# Shaping a nanobody against a Spirochaetes cytoplasmic protein

The starting design is a 113-residue nanobody that has no reliably modelled position on its target, a cytoplasmic protein from Spirochaetes bacterium DG_61. Every structure and binding effect described here is a computational prediction, not a measurement.

Target sequence, possibly one domain of the protein: MDFMWNLEKISVESYSGYKFHESPRAFTFGGKRYIVEEIIDRWYEGGLRSDAPIINYFRVLADDEREYLIRYDTYHDEWTMVIRRPRPGLKPD

Starting binder: QVQLVESGGGLVQPGRSLRLSCAASGYKSIFIFAAWYRQAPGKQRELVASINVVGLTYYADSVKGRFTISRDNGKNTVYLQMNSLKPEDTAVYYCNVNGSNYWGQGTQVTVSS

This is the structural model for those sequences.
């Protein structure tokens, strides 16, 4: 019942054009490559202050028919996946 | 259809505390990003605090050290704990989630002697 959201680094193959639009086409997580079949939703955080990085979020449908939430940090040029993990510590069952 | 309901406002004396809540109904996803804004009469709406999916927070300088934003992932609820309230904190407080166009009605906070 108790959990936390973690960011885990992933590799993403993306479309990049002259305007540096990042559009994920595939990602690798846990040693397995997934094809992005659809970008279901996207949004961002940041841009509220000039010194805050803009983070782009993508909810994607992959070729395993599951949804994943991946994010791109435009300042550090880094892709991560938002993953639900059990909170570390004592776990009764 | 997503609805946002802010609550917890009121009239309090300077130096007291209030805890605001923002609950979303009809929202099936996690709160990736949540923020509290406030707007006093005749002023522009300003960002007060924000929290992202991993708990990284930001605070406006005017409230840093006095206000704490937090979230309860189990209830899709975001809170703003406001300590050491000052008359200049008087405003309508609004929450916003995921940078959406959804805005609730807000909750009035009035700090007066």
């Amino acid at each position: 019942m108790d959990f936390m959201w973690n960011l885990e680094k992933i590799s993403v193959e993306s479309y990049s054009g002259y305007k540096f639009h990042e559009s994920p086409r595939a990602f690798t997580f846990g040693g397995k490559r997934y094809i992005v079949e659809e970008i279901i939703d996207r949004w961002y955080e940041g841009g509220l202050r000039s010194d805050a990085p803009i983070i782009n979020y993508f909810r994607v449908l992959a070729d395993d028919e599951r949804e994943y939430l991946i994010r791109y940090d435009t300042y550090h040029d880094e892709w991560t996946m938002v993953i639900r993990r059990p909170r570390p510590g004592l776990k009764p069952d | 259809q997503v609805q946002l309901v802010e609550s917890g406002g009121g009239l309090v004396q300077p130096g007291r505390s209030l805890r605001l809540s923002c609950a979303a109904s009809g929202y099936k996803s996690i709160f990736i990003f949540a923020a509290w804004y406030r707007q006093a009469p005749g002023k522009q709406r300003e960002l007060v605090a924000s929290i992202n999916v991993v708990g990284l927070t930001y605070y406006a300088d005017s409230v840093k050290g006095r206000f704490t934003i937090s979230r309860d992932n189990g209830k899709n609820t975001v809170y703003l704990q406001m300590n050491s309230l000052k008359p200049e904190d008087t405003a309508v407080y609004y929450c916003n989630v995921n940078g959406s166009n959804y805005w609730g009605q807000g909750t009035q906070v009035t700090v007066s002697s």

Numbering runs sequentially along each chain rather than following an antibody scheme. Substitutions are always in the binder, and each variant is built on and compared with the working design, the best so far.

## Variant 1: Ile30Val, Val53Ala

Our model suggests that Ile30Val with Val53Ala hinders recognition of the target. Both trim hydrophobic side chains, in the CDR1 and CDR2 loops respectively. Neither version docks convincingly, so contacts cannot explain the difference. The starting sequence remains the working design.

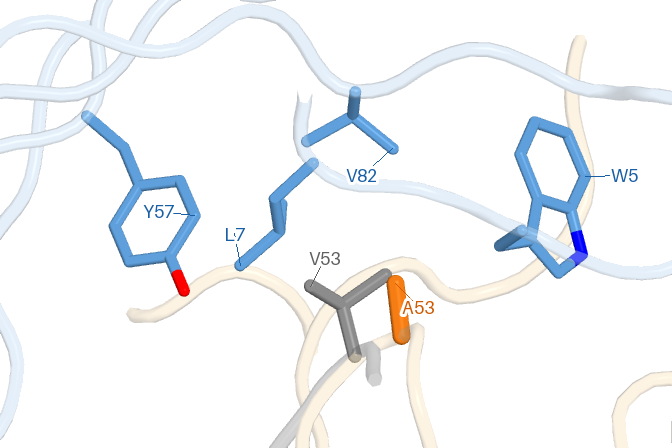
Val53Ala with target Trp5, Leu7, Tyr57 and Val82; close-ups show the old side chain in gray, the new in orange and target residues in blue. Each close-up shows one of several predicted models, with close polar atoms joined by dashes; the discussion ignores those that don't recur across predictions.

## Variant 2: Val53Leu, Tyr58Asp, Gly99Asn, Ser100Lys

In this variant, the binder's predicted hold on the target is stronger, and a defined pose emerges. In CDR2, Leu53 nestles against the target's hydrophobic Trp5, Leu7 and Val82, while Asp58 meets target Leu48. In CDR3, Asn99 rests on target Tyr44 and hydrogen-bonds to its backbone. Lys100 forms a salt bridge with target Asp41, bonds to the Arg42 backbone and lies against Trp43.

Longer hydrophobic reach and complementary charge plausibly both contribute, though no substitution is isolated. All four enter the working design.

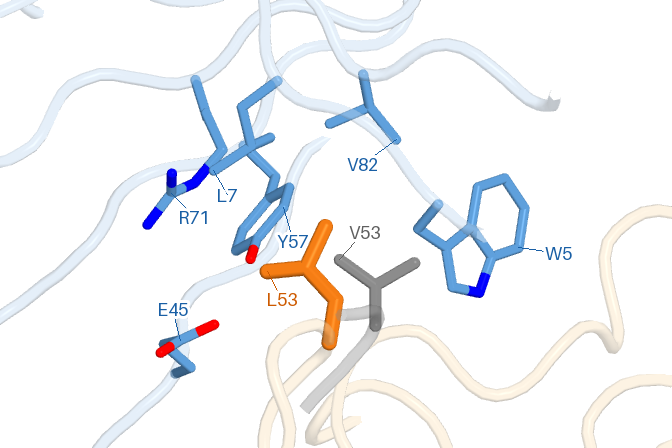
Val53Leu with target Trp5, Leu7 and Val82.

## Variant 3: Ser50Ile, Leu53Val, Tyr59Asn, Asn98Lys

These changes seem to hurt predicted binding, and the pose becomes uncertain. Binder Ser50 and Tyr59, in CDR2, only graze target Leu48 beforehand. Shortening Leu53 on its hydrophobic patch, or putting a charge where CDR3's Asn98 meets target Trp43, may matter more. None is kept.

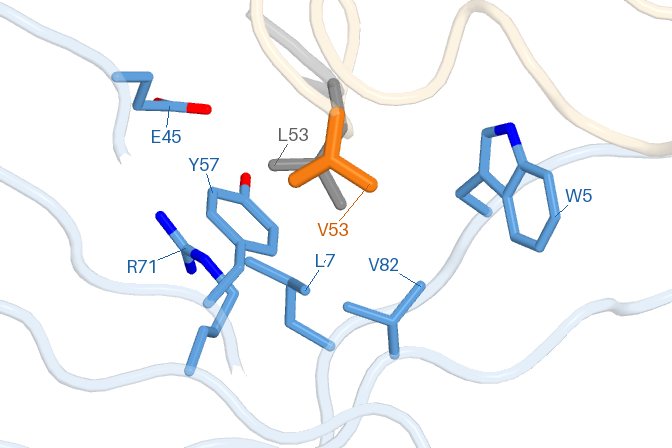
Leu53Val with target Trp5, Leu7 and Val82.

## Variant 4: Phe33Met, Tyr59Gln

Applied to the working design, Phe33Met with Tyr59Gln is predicted to disfavor binding. Both trade rings for flexible chains, and docking becomes unreliable. CDR1's Phe33 lies against target Glu45, so its flat surface may be missed more than the marginal contact of binder Tyr59. The pair is dropped.

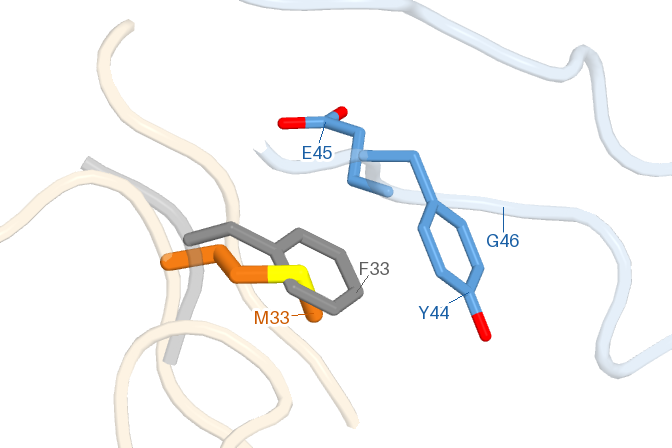
Phe33Met with target Tyr44, Glu45 and Gly46.

## Variant 5: Tyr27His, Ile32Pro, Ser50Val, Lys100Leu

For this combination, predicted binding is much lower, with no dependable pose. Binder Tyr27 has no steady contact to lose and Ser50 has little, but CDR1's Ile32 sits among target Trp5, Trp43, Tyr57 and Leu69. Proline could distort that loop, and leucine cannot replace Lys100's salt bridge. The set is discarded.

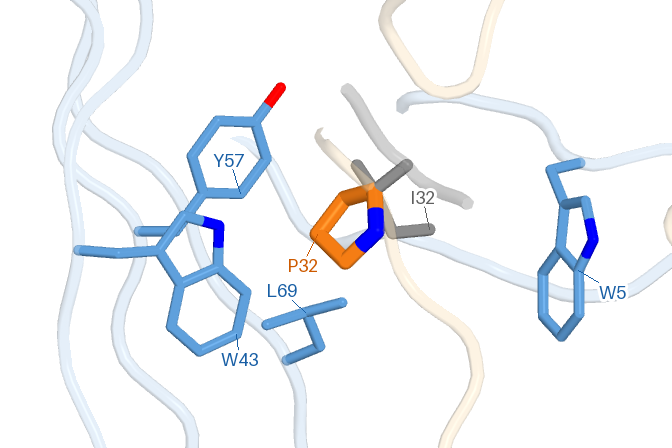
Ile32Pro with target Trp5, Trp43, Tyr57 and Leu69.

## Variant 6: Leu53Phe, Asn98Arg

What Leu53Phe and Asn98Arg do to modelled binding is weaken it sharply, leaving the pose unresolved. Both add bulk at existing contacts, the first against target Trp5, Leu7 and Val82, the second against Trp43. Crowding at either is plausible, and neither is kept.

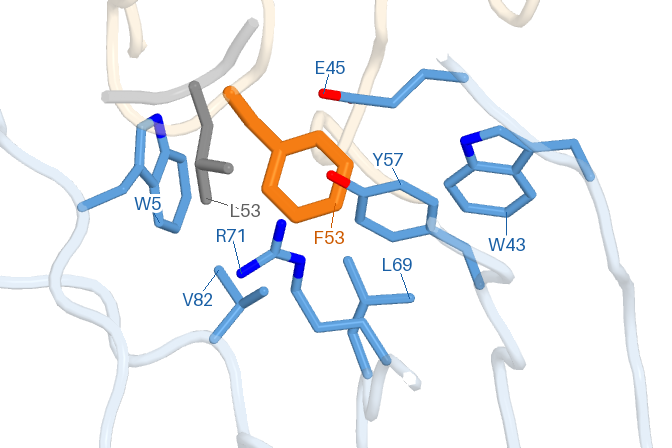
Leu53Phe with target Trp5, Tyr57 and Val82.

## Variant 7: Asn52Asp, Asp58Tyr

Our model suggests that this CDR2 pair severely hinders recognition of the target, and no clear pose survives. Binder Asn52 hydrogen-bonds to target Glu45, whereas aspartate cannot donate that bond and would face a like charge. Restoring tyrosine at 58 also removes an acid beside target Leu48. Both are rejected.

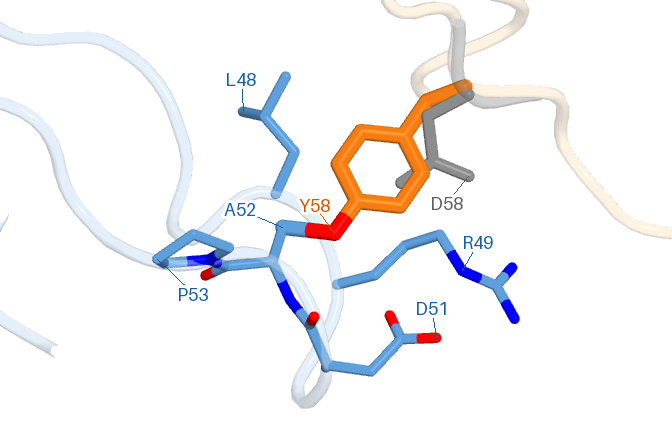
Asp58Tyr with target Leu48, Arg49 and Asp51.

## Variant 8: Ile32Phe, Lys100Asn

In this variant, the binder's computed hold is weaker, and its placement is uncertain. Phenylalanine may overfill Ile32's space among the target's aromatic rings, while the shorter, neutral asparagine gives up the salt bridge to target Asp41. The working design stands.

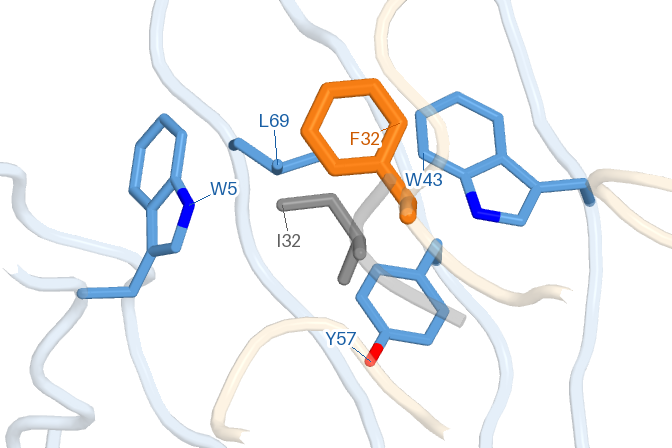
Ile32Phe with target Trp5, Trp43, Tyr57 and Leu69.

## Variant 9: Phe31Gly, Phe33Tyr, Leu53Tyr, Asn99Tyr

These changes seem to hurt predicted binding badly, and the model cannot settle on a pose. CDR1's Phe31 only brushes target Trp5, although glycine could loosen the loop. The tyrosines enlarge residues already touching target Glu45, the Trp5 patch and Tyr44, respectively. The cause cannot be singled out, and none is kept.

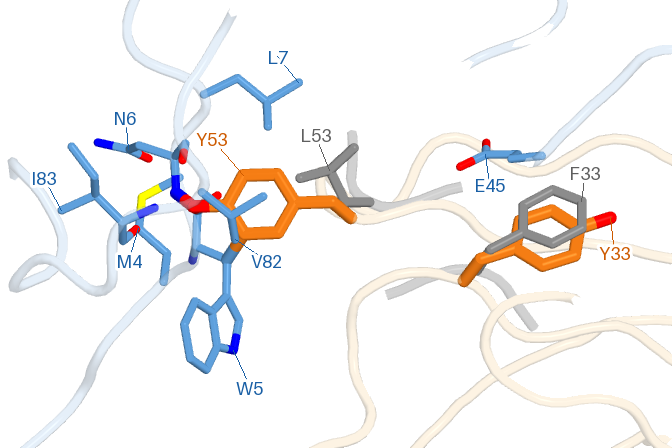
Leu53Tyr and Phe33Tyr with target Trp5, Leu7, Glu45 and Val82.

## Variant 10: Ile32Pro, Ser50Ala, Leu53Val, Tyr59Phe

Applied to the working design, this set disfavors binding in the model and blurs the pose. The changes at binder 50 and 59 merely remove hydroxyls near target Leu48. Proline at 32 and valine at 53 again alter substantial hydrophobic contacts, making them likelier causes. All are dropped.

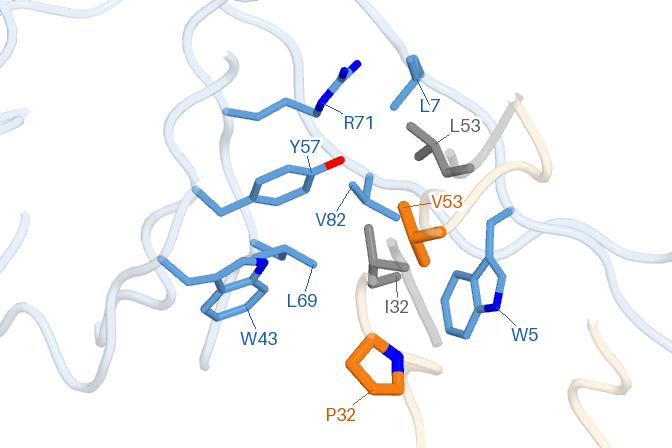
Leu53Val and Ile32Pro with target Trp5, Leu7, Trp43 and Tyr57.

## Variant 11: Asn52Ser, Asn98Ser

For Asn52Ser with Asn98Ser, predicted binding is lower, and docking is ambiguous. Serine stays polar but may be too short to reach target Glu45 from position 52 or Trp43 from position 98. Both asparagines stay.

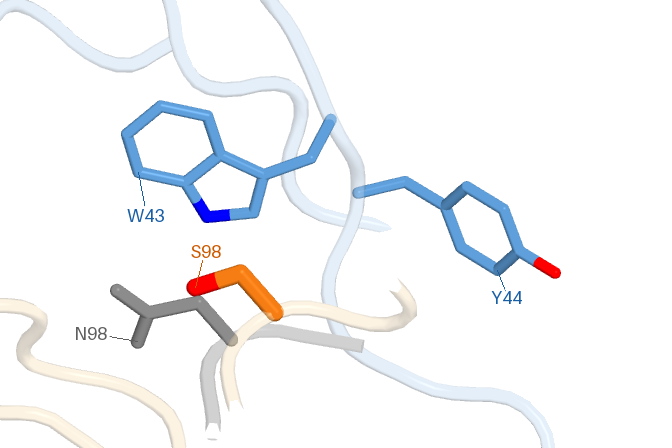
Asn98Ser with target Trp43 and Tyr44.

## Variant 12: Ile32Ala

What Ile32Ala does to predicted binding is strengthen it greatly. Alanine keeps contact with target Trp43 and Tyr57 but gives up Trp5 and Leu69. Nearby in CDR1, Tyr27 and Ser29 gain hydrogen bonds to target Asp41, and Ser29 now meets Trp43, which binder Lys100 leaves.

This lone substitution earns the credit and joins the working design. A small side chain probably lets the loop settle closer, a reading consistent with the setbacks involving bulky phenylalanine or backbone-constraining proline here. A residue that touches more of the target does not necessarily fit better.

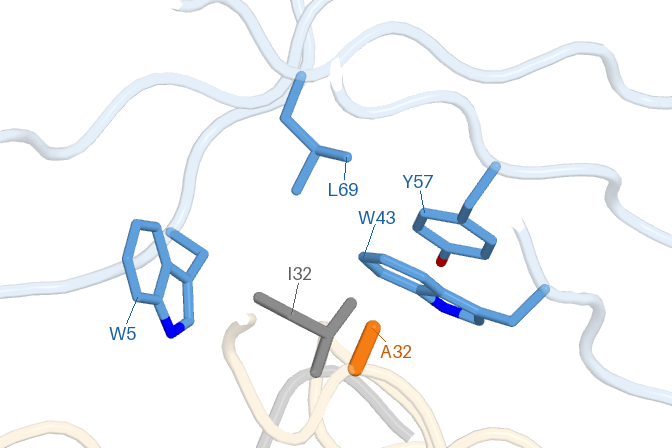
Ile32Ala with target Trp5, Trp43, Tyr57 and Leu69.

## Variant 13: Ile30Leu, Leu53Phe

Our model suggests that this pair strongly hinders recognition of the target, although a pose persists. Leu30 keeps Ile30's contact with target Trp5 but loses Leu69. Phe53 adds target Leu7 to the Trp5 and Val82 that Leu53 now touches. Meanwhile, binder Tyr27 and Ser29 lose their bonds to target Asp41, and Ser29 leaves Trp43. Either substitution may displace CDR1, and neither is kept.

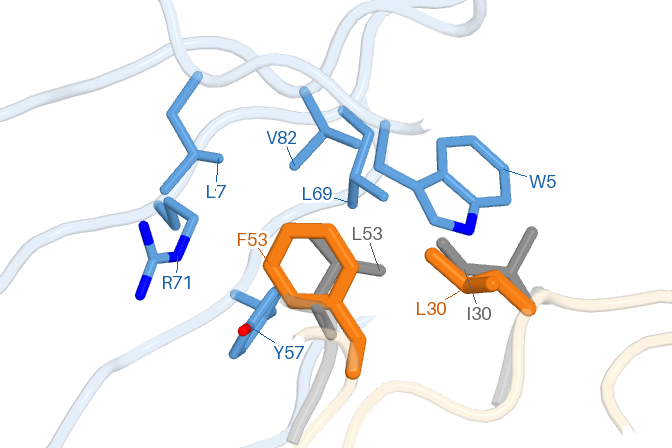
Leu53Phe and Ile30Leu with target Trp5, Leu7, Leu69 and Val82.

## Variant 14: Lys28Glu, Phe33Tyr, Asn99Phe, Lys100Asn

In this variant, the binder's predicted hold is far weaker, with no trustworthy pose. Glutamate might suit target Arg59, which CDR1's Lys28 skims. However, Phe99 has no amide for Asn99's bonds to the target backbone at Tyr44 and Gly46, and Asn100 forfeits the salt bridge. Tyr33 also adds a hydroxyl near target Glu45 and Leu48. The set is discarded.

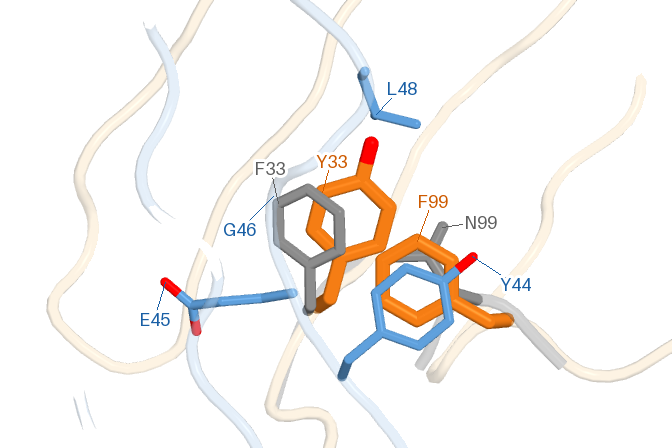
Asn99Phe and Phe33Tyr laid onto the earlier design's pose, with target Tyr44, Glu45, Gly46 and Leu48.

## Variant 15: Lys28Tyr, Ile30Tyr, Leu53Ser, Asn99Phe

These changes seem to hurt modelled binding greatly, and the placement becomes unclear. Tyr28 replaces a marginal contact with target Arg59. More plausibly, Tyr30 crowds target Trp5 and Leu69, Ser53 withdraws hydrophobic surface, or Phe99 sacrifices hydrogen bonds. None is kept.

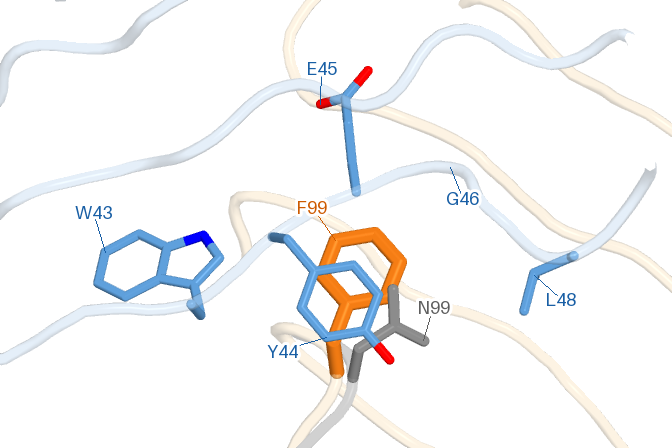
Asn99Phe laid onto the earlier design's pose, with target Tyr44, Glu45 and Gly46.

## Variant 16: Lys28Thr, Phe31Ile

Applied to the working design, Lys28Thr with Phe31Ile is predicted to favor binding. Threonine hydrogen-bonds to target Arg59, where lysine brought a like charge and hardly any contact. Binder position 31 makes no steady contact before or after. Position 28 thus offers the readier explanation, though it is not isolated. Both are carried forward.

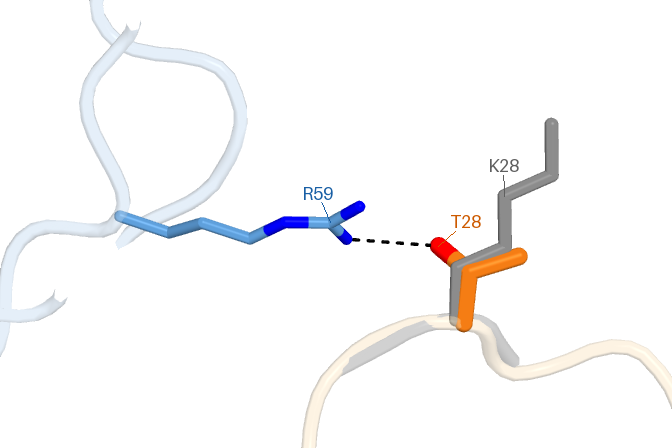
Lys28Thr with target Arg59.

## The resulting design

Variant 16 is the best overall, combining Lys28Thr, Phe31Ile, Ile32Ala, Val53Leu, Tyr58Asp, Gly99Asn and Ser100Lys. Its predicted binding is far better than the start's, with moderate confidence in the interface.

Final binder: QVQLVESGGGLVQPGRSLRLSCAASGYTSIIAFAAWYRQAPGKQRELVASINLVGLTDYADSVKGRFTISRDNGKNTVYLQMNSLKPEDTAVYYCNVNNKNYWGQGTQVTVSS

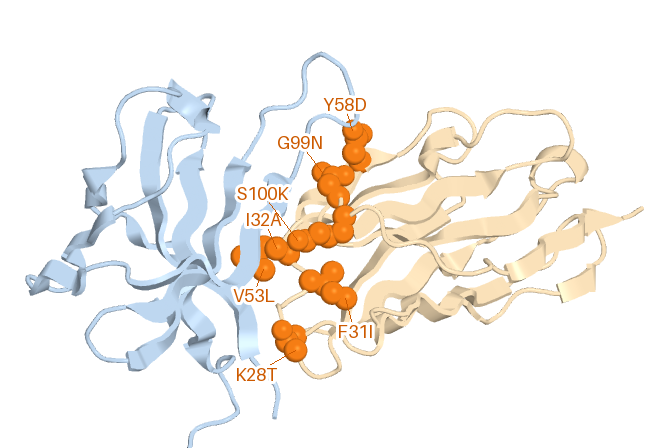
The final complex, with the target in pale blue, the binder in pale orange and side chains differing from the start as orange spheres.

## What this target wants

The predictions favor a small residue at binder position 32, against target Trp43 and Tyr57, and medium-sized aliphatic residues around target Trp5: Ile30, Leu53, and Val54 beside Leu7. Binder Phe33 and framework Leu47 cover target Leu48.

Around these, the favored design uses neutral hydrogen-bonding side chains. Binder Tyr27 and Ser29 engage target Asp41, while Thr28 and Ser29 engage Arg59. Binder asparagines at 52, 98 and 99 bond to target Glu45, Trp43 and the Tyr44 and Gly46 backbone, respectively, and framework Asn73 bonds to Trp5 and the Phe3 backbone. Opposite charges pair binder Lys100 with target Asp41 and binder Asp58 with target Arg49.

Although most evidence comes from combined substitutions, the predictions argue against bulk or proline at 32, rings or shorter side chains at 53, an acid facing target Glu45, and giving up the amides at 98 and 99 or the charge at 100.